A binder for the Toxoplasma gondii enhancer of rudimentary homolog faces a mixed chemical problem: it must cover nonpolar patches on strands and helices, accommodate the charges around them, and satisfy exposed backbone hydrogen-bonding groups. All structures and binding outcomes here are computed predictions, not measurements.

Target sequence: MSHTILLVQFSDRKDSRTYVDYESVPLALDGVCQLYEQALKATNPQLKNITYDVNDLFSYIDSLRDMCALVQDRQSNCYVPHDKQWIKDQAFKHLKKQAHV

Starting minibinder: QILIITFDAASSGAAGRRAVLVAGEEEEGEEEEASQEILREAPELFAEMRAAGLFSRSDLIRRLRERLGFRSPSQLPNFERYQGEALREFRRRQ

Structure prediction before any mutation:
């Protein structure tokens, strides 16, 4: 399990910088989905179930001013930074494992 | 292939999320270039930590907060506002 830190800057303002850390990459990818899901909940508070296309999540990620994941290598304790494309690729694979045909 | 996600707004975490893979063609959307400022800053921060003899996750998080200005969601009193502004801007571009 690799400690993972999700770093987000929502707008051009540096005071919009947020971090959330997780004990594993899969948990962090759930957190990435939740970032969009929480925004959808906030703007659709009357809906009990909300549906989205995963490509809408990816477009939302692209709309963020900046985003990066720091993943700890357990052997060295060094952190490796990853960009938005890596995050999108990993999130797609993560969600696909949960999918029904 | 298209992934369709449904989540229960009352549930927390992944437990309320369901995914369905639907037959179809994915069209590549136009991707906007994003800033990579954090990606460039992180290695510089790592070098500063190494020079100071700091190696723990706690040290890293403290430096992210103090040097780069990151705050946790609970420590960022306007988090929901920033999140909502980002979504409204995203929808305006659509």
């Amino acid at each position: 399990m690799s400690h993972t830190i999700l770093l987000v800057q929502f707008s051009d303002r540096k005071d919009s910088r947020t971090y959330v850390d997780y004990e594993s990459v899969p948990l962090a990818l759930d957190g990435v989905c939740q970032l969009y899901e929480q925004a959808l909940k906030a703007t659709n508070p009357q809906l009990k179930n909300i549906t989205y296309d995963v490509n809408d999540l990816f477009s939302y990620i692209d709309s963020l001013r900046d985003m990066c994941a720091l993943v700890q290598d357990r052997q060295s304790n060094c952190y490796v930074p990853h960009d938005k494309q890596w995050i999108k690729d990993q999130a797609f694979k993560h969600l696909k494992k949960q999918a029904h045909v | 292939q298209i992934l369709i996600i449904t989540f229960d707004a009352a549930s927390s975490g992944a437990a309320g999320r369901r995914a369905v893979l639907v037959a179809g063609e994915e069209e590549e959307g136009e991707e906007e270039e994003a800033s990579q400022e954090i990606l460039r800053e992180a290695p510089e921060l790592f070098a500063e930590m190494r020079a100071a003899g700091l190696f723990s996750r706690s040290d890293l998080i403290r430096r992210l907060r103090e040097r780069l200005g990151f705050r946790s969601p609970s420590q960022l009193p306007n988090f929901e506002r920033y999140q909502g502004e980002a979504l409204r801007e995203f929808r305006r571009r659509q």

Each design modifies the reference, the best design so far, and replacements carry forward only where stated. Replaced residues belong to the binder; three-letter names denote target residues unless marked otherwise.

What follows from changing glutamate 41 to phenylalanine, phenylalanine 79 to isoleucine and arginine 91 to proline? These helical residues respectively form a salt bridge with Arg17, contact Phe10 and Thr18, and hydrogen-bond to Thr43.

Result: Predicted affinity falls. The new ring meets Gln9, Arg17 and Asp66, but the salt bridge and the contacts with Thr18 and Thr43 disappear. Lost charge pairing and proline's disturbance of the helix may both contribute.

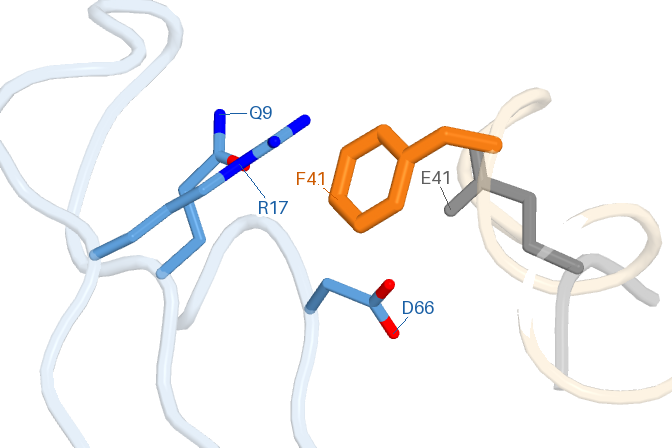
Glutamate 41 to phenylalanine near Gln9, Arg17 and Asp66, old binder overlaid on the new pose, with the old side chain gray, the new orange and target residues blue. Each close-up shows one of several predicted models, with close polar atoms joined by dashes; the text follows the consensus of the predictions, so the two can differ.

How do phenylalanine 46 to leucine, phenylalanine 55 to leucine and glycine 84 to valine fare? Only the first, in helix 1, has steady partners: Leu70, Tyr79 and Pro81.

Result: The design ranks better and becomes the reference, carrying all three forward. Position 46 keeps only Tyr79, position 55 grazes the target, and valine meets Thr43. Valine may add useful packing, but its share is not isolated.

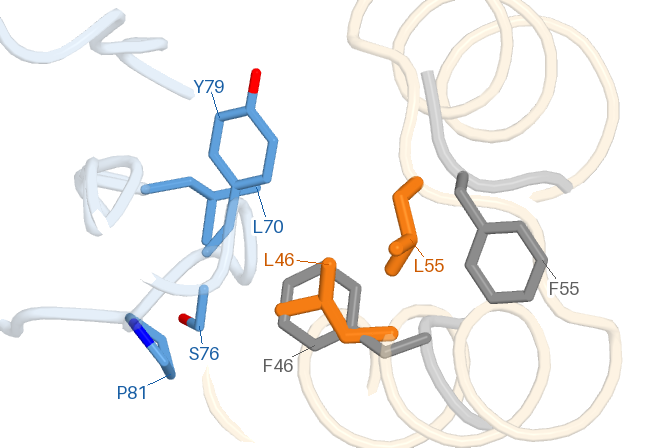
Phenylalanines 46 and 55 to leucine, with Leu70, Ser76, Tyr79 and Pro81.

The binder's loop residue 70 lies against Leu7, Arg17, Thr18 and Tyr19. What does phenylalanine 70 to tryptophan do?

Result: Predicted affinity decreases. The larger ring gains Val8 but loses Tyr19, suggesting a less suitable shape for this site.

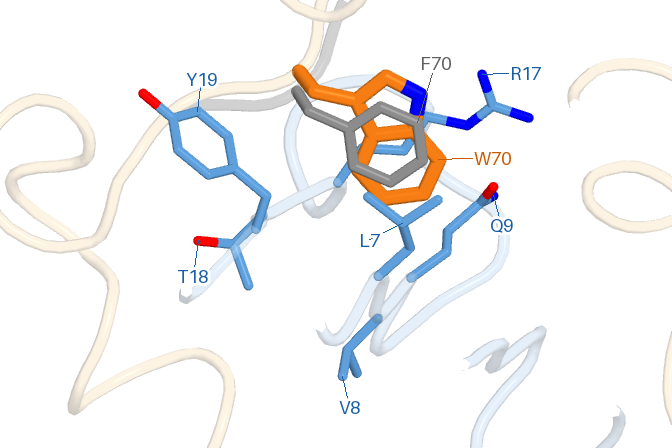
Phenylalanine 70 to tryptophan among Leu7, Val8, Arg17, Thr18 and Tyr19.

What about leucine 46 to valine, arginine 50 to alanine and leucine 76 to asparagine? The first two contact Tyr79 and Cys78 respectively; the third skims Asp15 through Thr18.

Result: The ranking barely moves. Valine retains Tyr79, while alanine and asparagine only graze the target, so close packing on Cys78 seems dispensable.

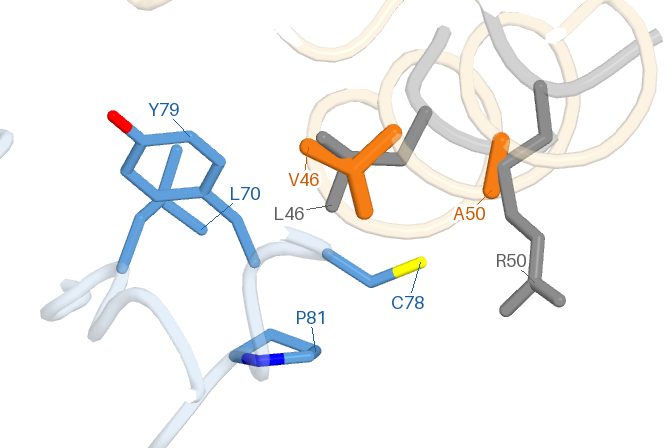
Leucine 46 to valine and arginine 50 to alanine near Cys78 and Tyr79.

How do alanine 14 to asparagine, valine 20 to tyrosine and phenylalanine 79 to threonine compare? In order, the originals touch Asp30, brush Ala99 and His100, and rest on Phe10 and Thr18.

Result: Predicted affinity holds about steady. Asparagine adds a hydrogen bond to Gln34 and tyrosine lies against His100, possibly offsetting the contacts lost at position 79.

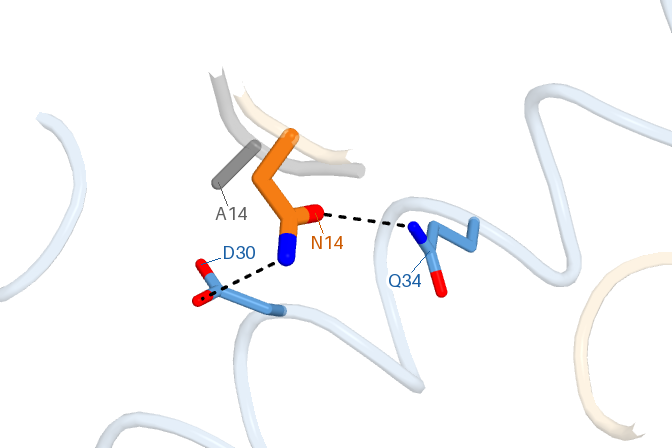
Alanine 14 to asparagine beside Asp30 and Gln34.

What happens with arginine 65 to histidine, phenylalanine 70 to leucine and arginine 71 to alanine? All three contact Tyr19; the latter two also engage Arg17 and Thr18, and the ring reaches Leu7.

Result: This is a far poorer predicted binder. Histidine loses Tyr19, leucine loses Leu7, and position 71 loses its backbone bond to Tyr19. Together these probably loosen the hold on the target's sheet.

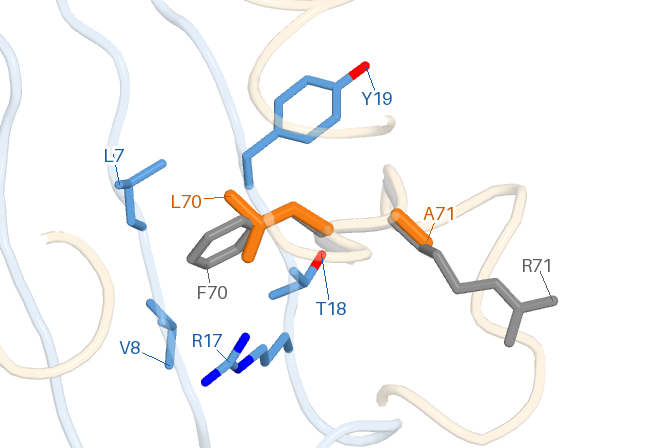
Phenylalanine 70 to leucine and arginine 71 to alanine near Leu7, Arg17, Thr18 and Tyr19.

Does alanine 10 to serine, in a loop just brushing Lys48, alter the ranking?

Result: It stays about the same. Serine also only brushes Lys48, its hydroxyl apparently finding no target partner.

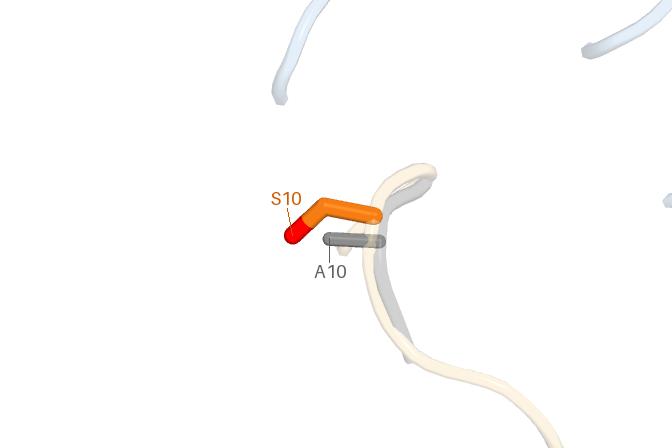
Alanine 10 to serine, with no target residue close enough to draw.

What comes of aspartate 8 to leucine, alanine 19 to glycine and glutamate 27 to arginine? The alanine, in strand 2, contacts Gln98 and Ala99 and pairs with the His100 backbone; both acids are peripheral.

Result: Predicted affinity is little changed. Glycine loses the pairing, leucine stays peripheral, and arginine forms salt bridges with Asp53 and Asp56, which may compensate.

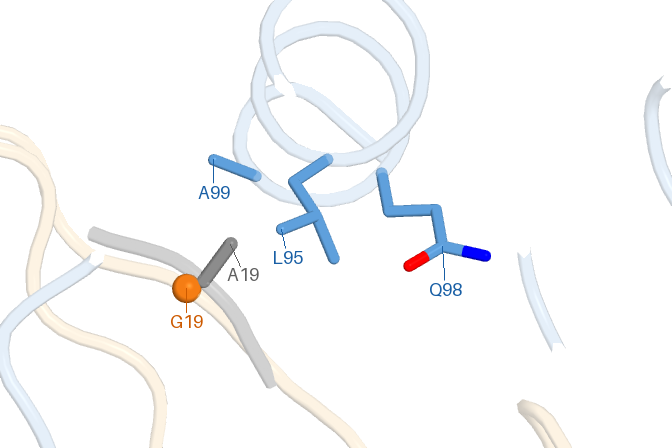
Alanine 19 to glycine near Leu95, Gln98 and Ala99.

Where do glutamate 27 to lysine, glutamate 31 to serine and isoleucine 61 to valine lead? The loop glutamates graze Asn55 and Asp62 respectively, and the isoleucine, in helix 2, meets Tyr19.

Result: The design ranks about level. Valine preserves the Tyr19 contact, and lysine pairs with Asp56, a salt bridge perhaps too exposed to add much.

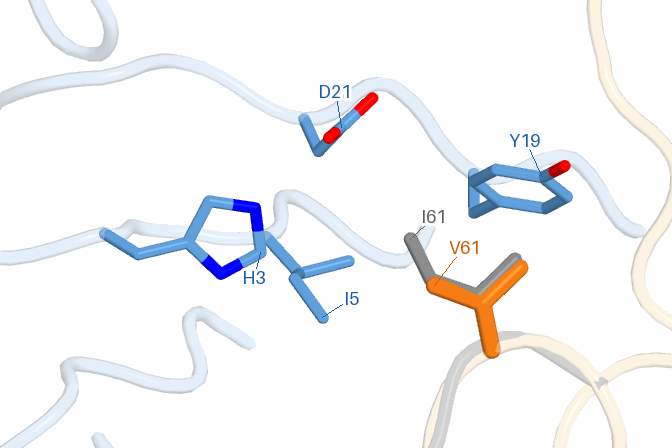
Isoleucine 61 to valine near Tyr19 and Asp21.

How do isoleucine 5 to phenylalanine, leucine 46 to isoleucine and phenylalanine 70 to tyrosine perform? The first touches Tyr52 and Leu95, the second Tyr79, and the third Leu7 and Arg17 through Tyr19.

Result: A weaker binder is expected. Those contacts persist and position 5 adds Asp53 and Val54, so they do not explain the decline. Burying the tyrosine hydroxyl is one possible cost.

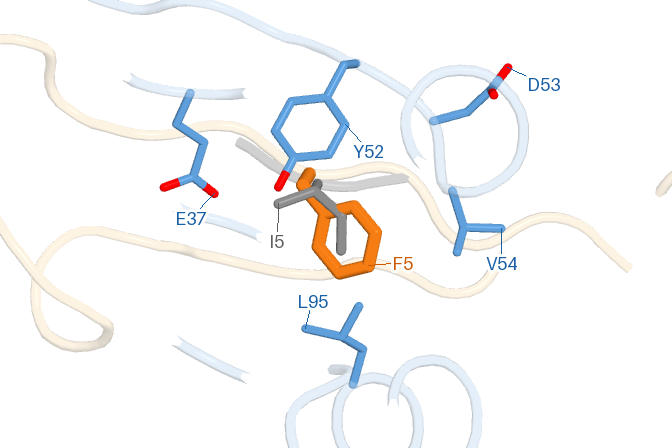
Isoleucine 5 to phenylalanine among Tyr52, Asp53, Val54 and Leu95.

What of phenylalanine 7 to tyrosine, alanine 14 to tyrosine and phenylalanine 90 to proline? Position 7 sits among Glu37, Leu40, Ile50 and Tyr52; 14 touches Asp30; and 90 covers Ser59, Tyr60 and Ser63.

Result: Predicted affinity falls. Position 7 keeps its backbone bond but packs against Glu37 alone, 14 leaves Asp30, and proline has no steady partner. A hydroxyl may suit the largely nonpolar pocket poorly, and proline may distort helix 3.

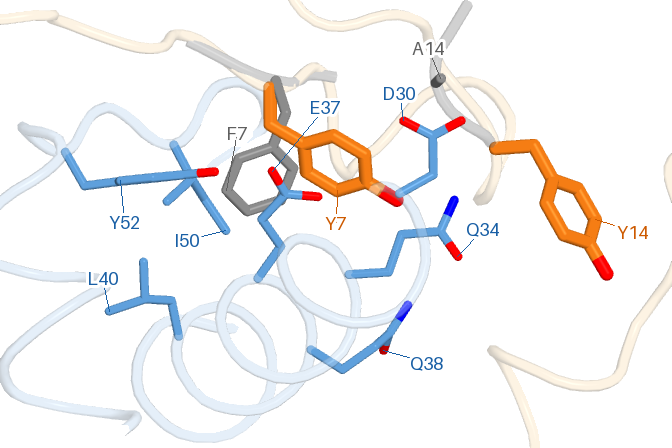
Phenylalanine 7 and alanine 14 to tyrosine, with Asp30, Glu37, Leu40, Ile50 and Tyr52.

What does proline 73 to serine do in the loop resting on Val20?

Result: Predicted affinity hardly shifts. Serine exchanges that packing for a backbone hydrogen bond with Tyr19, apparently an even trade.

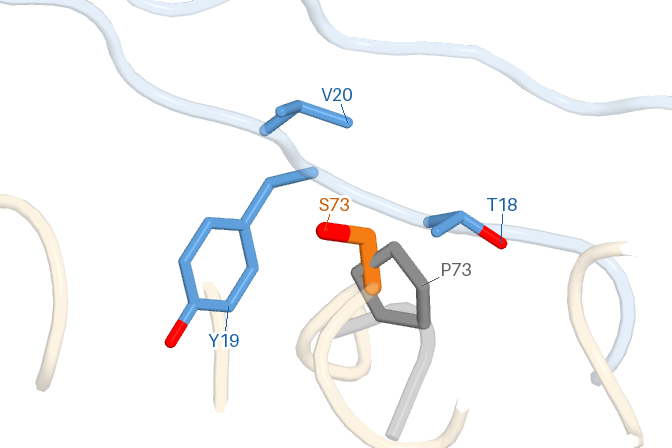
Proline 73 to serine beside Thr18, Tyr19 and Val20.

How do serine 35 to glutamine, isoleucine 38 to tryptophan and arginine 50 to valine fare? Serine hydrogen-bonds to Arg65 and Asp66, isoleucine fits against Leu7, Asp66 and Cys68, and arginine touches Cys78.

Result: The design ranks worse. Positions 35 and 38 lose all steady contact, and valine merely grazes Pro81. Tryptophan may be too bulky, displacing the start of helix 1.

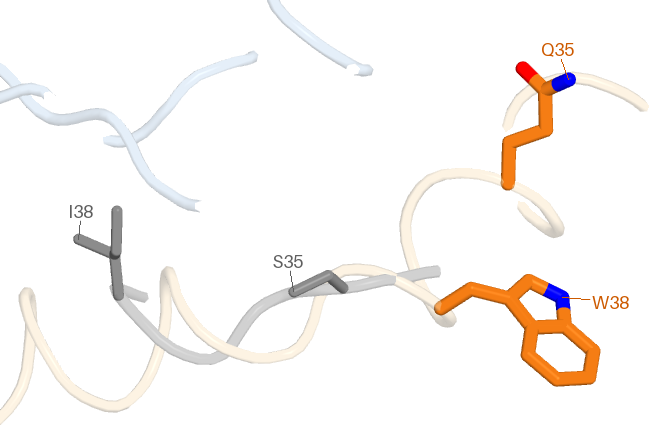
Isoleucine 38 to tryptophan and serine 35 to glutamine, old binder overlaid on the new pose, with no target residue close enough to draw.

What follows from leucine 21 to tyrosine, glutamate 41 to histidine and glutamine 94 to alanine? Leucine pairs with the His100 backbone, glutamate bridges to Arg17, and glutamine has no steady partner.

Result: Predicted affinity decreases sharply. Binder positions 19 and 21 both lose their bonds to His100, and histidine meets Arg65 instead of Arg17. Lost strand pairing and lost charge pairing could each contribute.

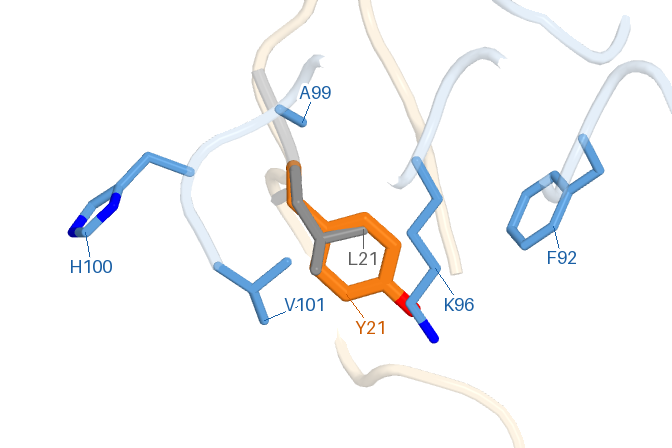
Leucine 21 to tyrosine near Phe92, Ala99, His100 and Val101.

How does phenylalanine 90 to alanine fare, where the ring in helix 3 covers Ser59, Tyr60 and Ser63?

Result: Predicted affinity rises, and this becomes the reference. Alanine keeps only Ser59, but binder Ala86 gains a backbone hydrogen bond to Ser63 and binder Gln83 packs against Leu35. A small, helix-favoring residue may let the helix settle more closely.

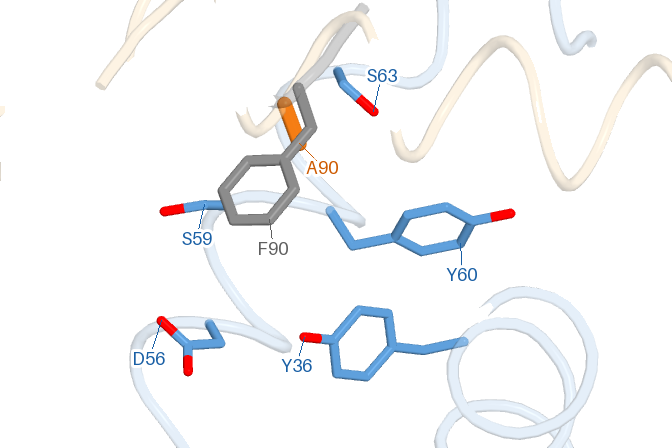
Phenylalanine 90 to alanine near Ser59, Tyr60 and Ser63.

What about tyrosine 82 to leucine? This helix 3 residue contacts Phe10 and Ser16 and hydrogen-bonds to Asp15.

Result: The ranking is essentially unchanged. Leucine keeps the packing without the hydrogen bond, suggesting that the bond adds little.

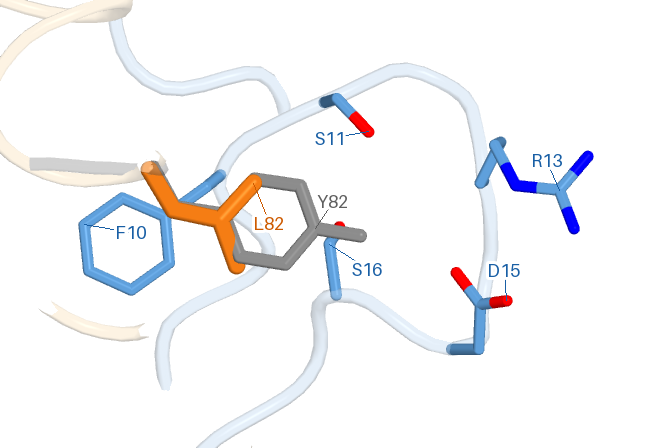
Tyrosine 82 to leucine beside Phe10, Asp15 and Ser16.

Where do isoleucine 5 to leucine, isoleucine 38 to threonine and leucine 60 to tyrosine lead? Position 5 touches Tyr52, Val54 and Leu95; 38 touches Leu7, Asp66 and Cys68; and 60 touches Ile5 and Tyr79.

Result: This is a poorer predicted binder. Positions 5 and 60 keep their partners, while threonine hydrogen-bonds to Asp66 but loses Leu7 and Cys68. That lost nonpolar packing is a plausible cause, though not isolated.

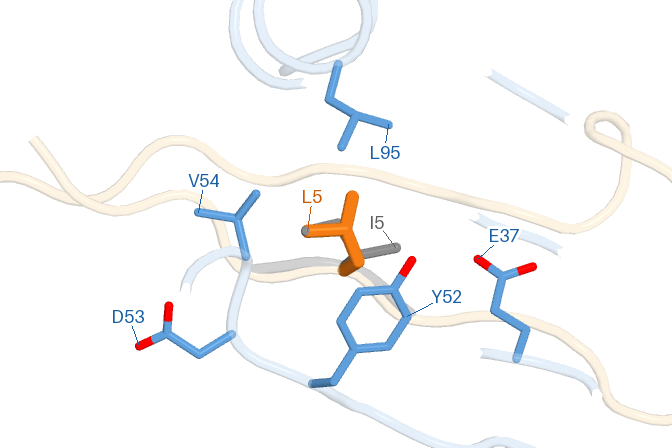
Isoleucine 5 to leucine among Tyr52, Val54 and Leu95.

What does serine 35 to asparagine do, where the loop serine touches Arg65 and hydrogen-bonds to Asp66?

Result: Predicted affinity stays similar. Asparagine retains only Arg65, so this bond to Asp66 appears dispensable.

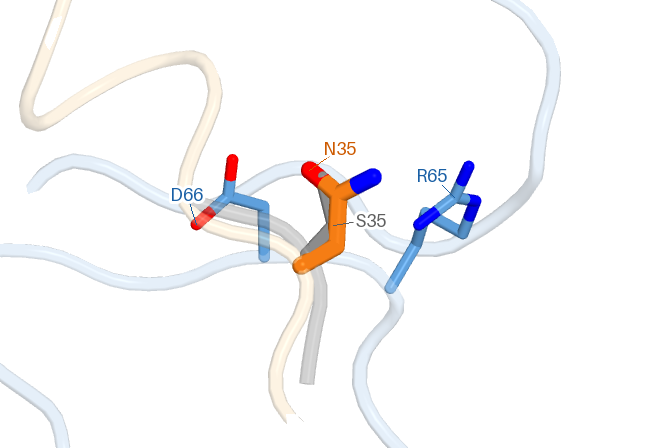
Serine 35 to asparagine beside Arg65 and Asp66.

How does arginine 57 to leucine compare? In helix 2, the arginine lies against His3 and forms a salt bridge with Glu23.

Result: The two designs rank about equally. Leucine keeps His3, and the lost bridge may have been worth little in competition with water.

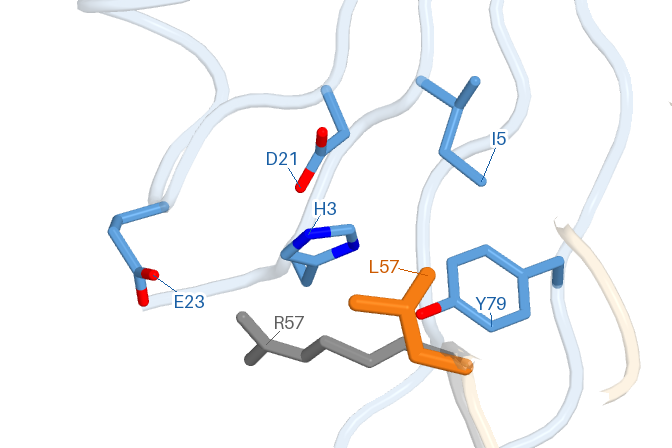
Arginine 57 to leucine near His3 and Glu23.

The best design overall combines phenylalanine 46 to leucine, phenylalanine 55 to leucine, glycine 84 to valine and phenylalanine 90 to alanine. It ranks far better than the start, and its interface is confidently predicted.

Its sequence: QILIITFDAASSGAAGRRAVLVAGEEEEGEEEEASQEILREAPELLAEMRAAGLLSRSDLIRRLRERLGFRSPSQLPNFERYQVEALREARRRQ

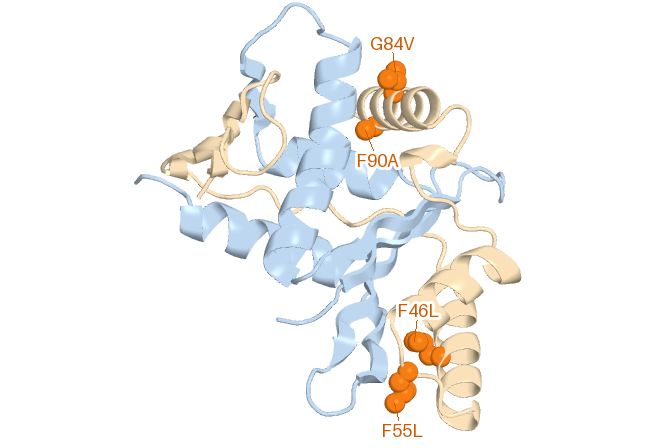
The final complex, with the target pale blue, the binder pale orange and side chains that differ from the start as orange spheres.

The predictions favor backbone pairing with the target at Ile50 to Val54, Arg17 to Tyr19, and His100, supported by closely fitting nonpolar side chains. On the binder, the clearest preferences are phenylalanine at 70 and a small alanine at 90. Combined replacements suggest, less certainly, keeping phenylalanine at 7, leucine at 21, isoleucine at 38 and a glutamate at 41 facing Arg17, along with leucines at 46 and 55 and valine at 84.

Binder positions 10, 35, 57, 73 and 82 each tolerate the single replacement tried, and designs adding salt bridges from position 27 show no net predicted gain. The predictions argue against tryptophan at 70 and, more tentatively, against extra bulk or polarity at 38, ring hydroxyls at 7 and 70, and proline in helix 3.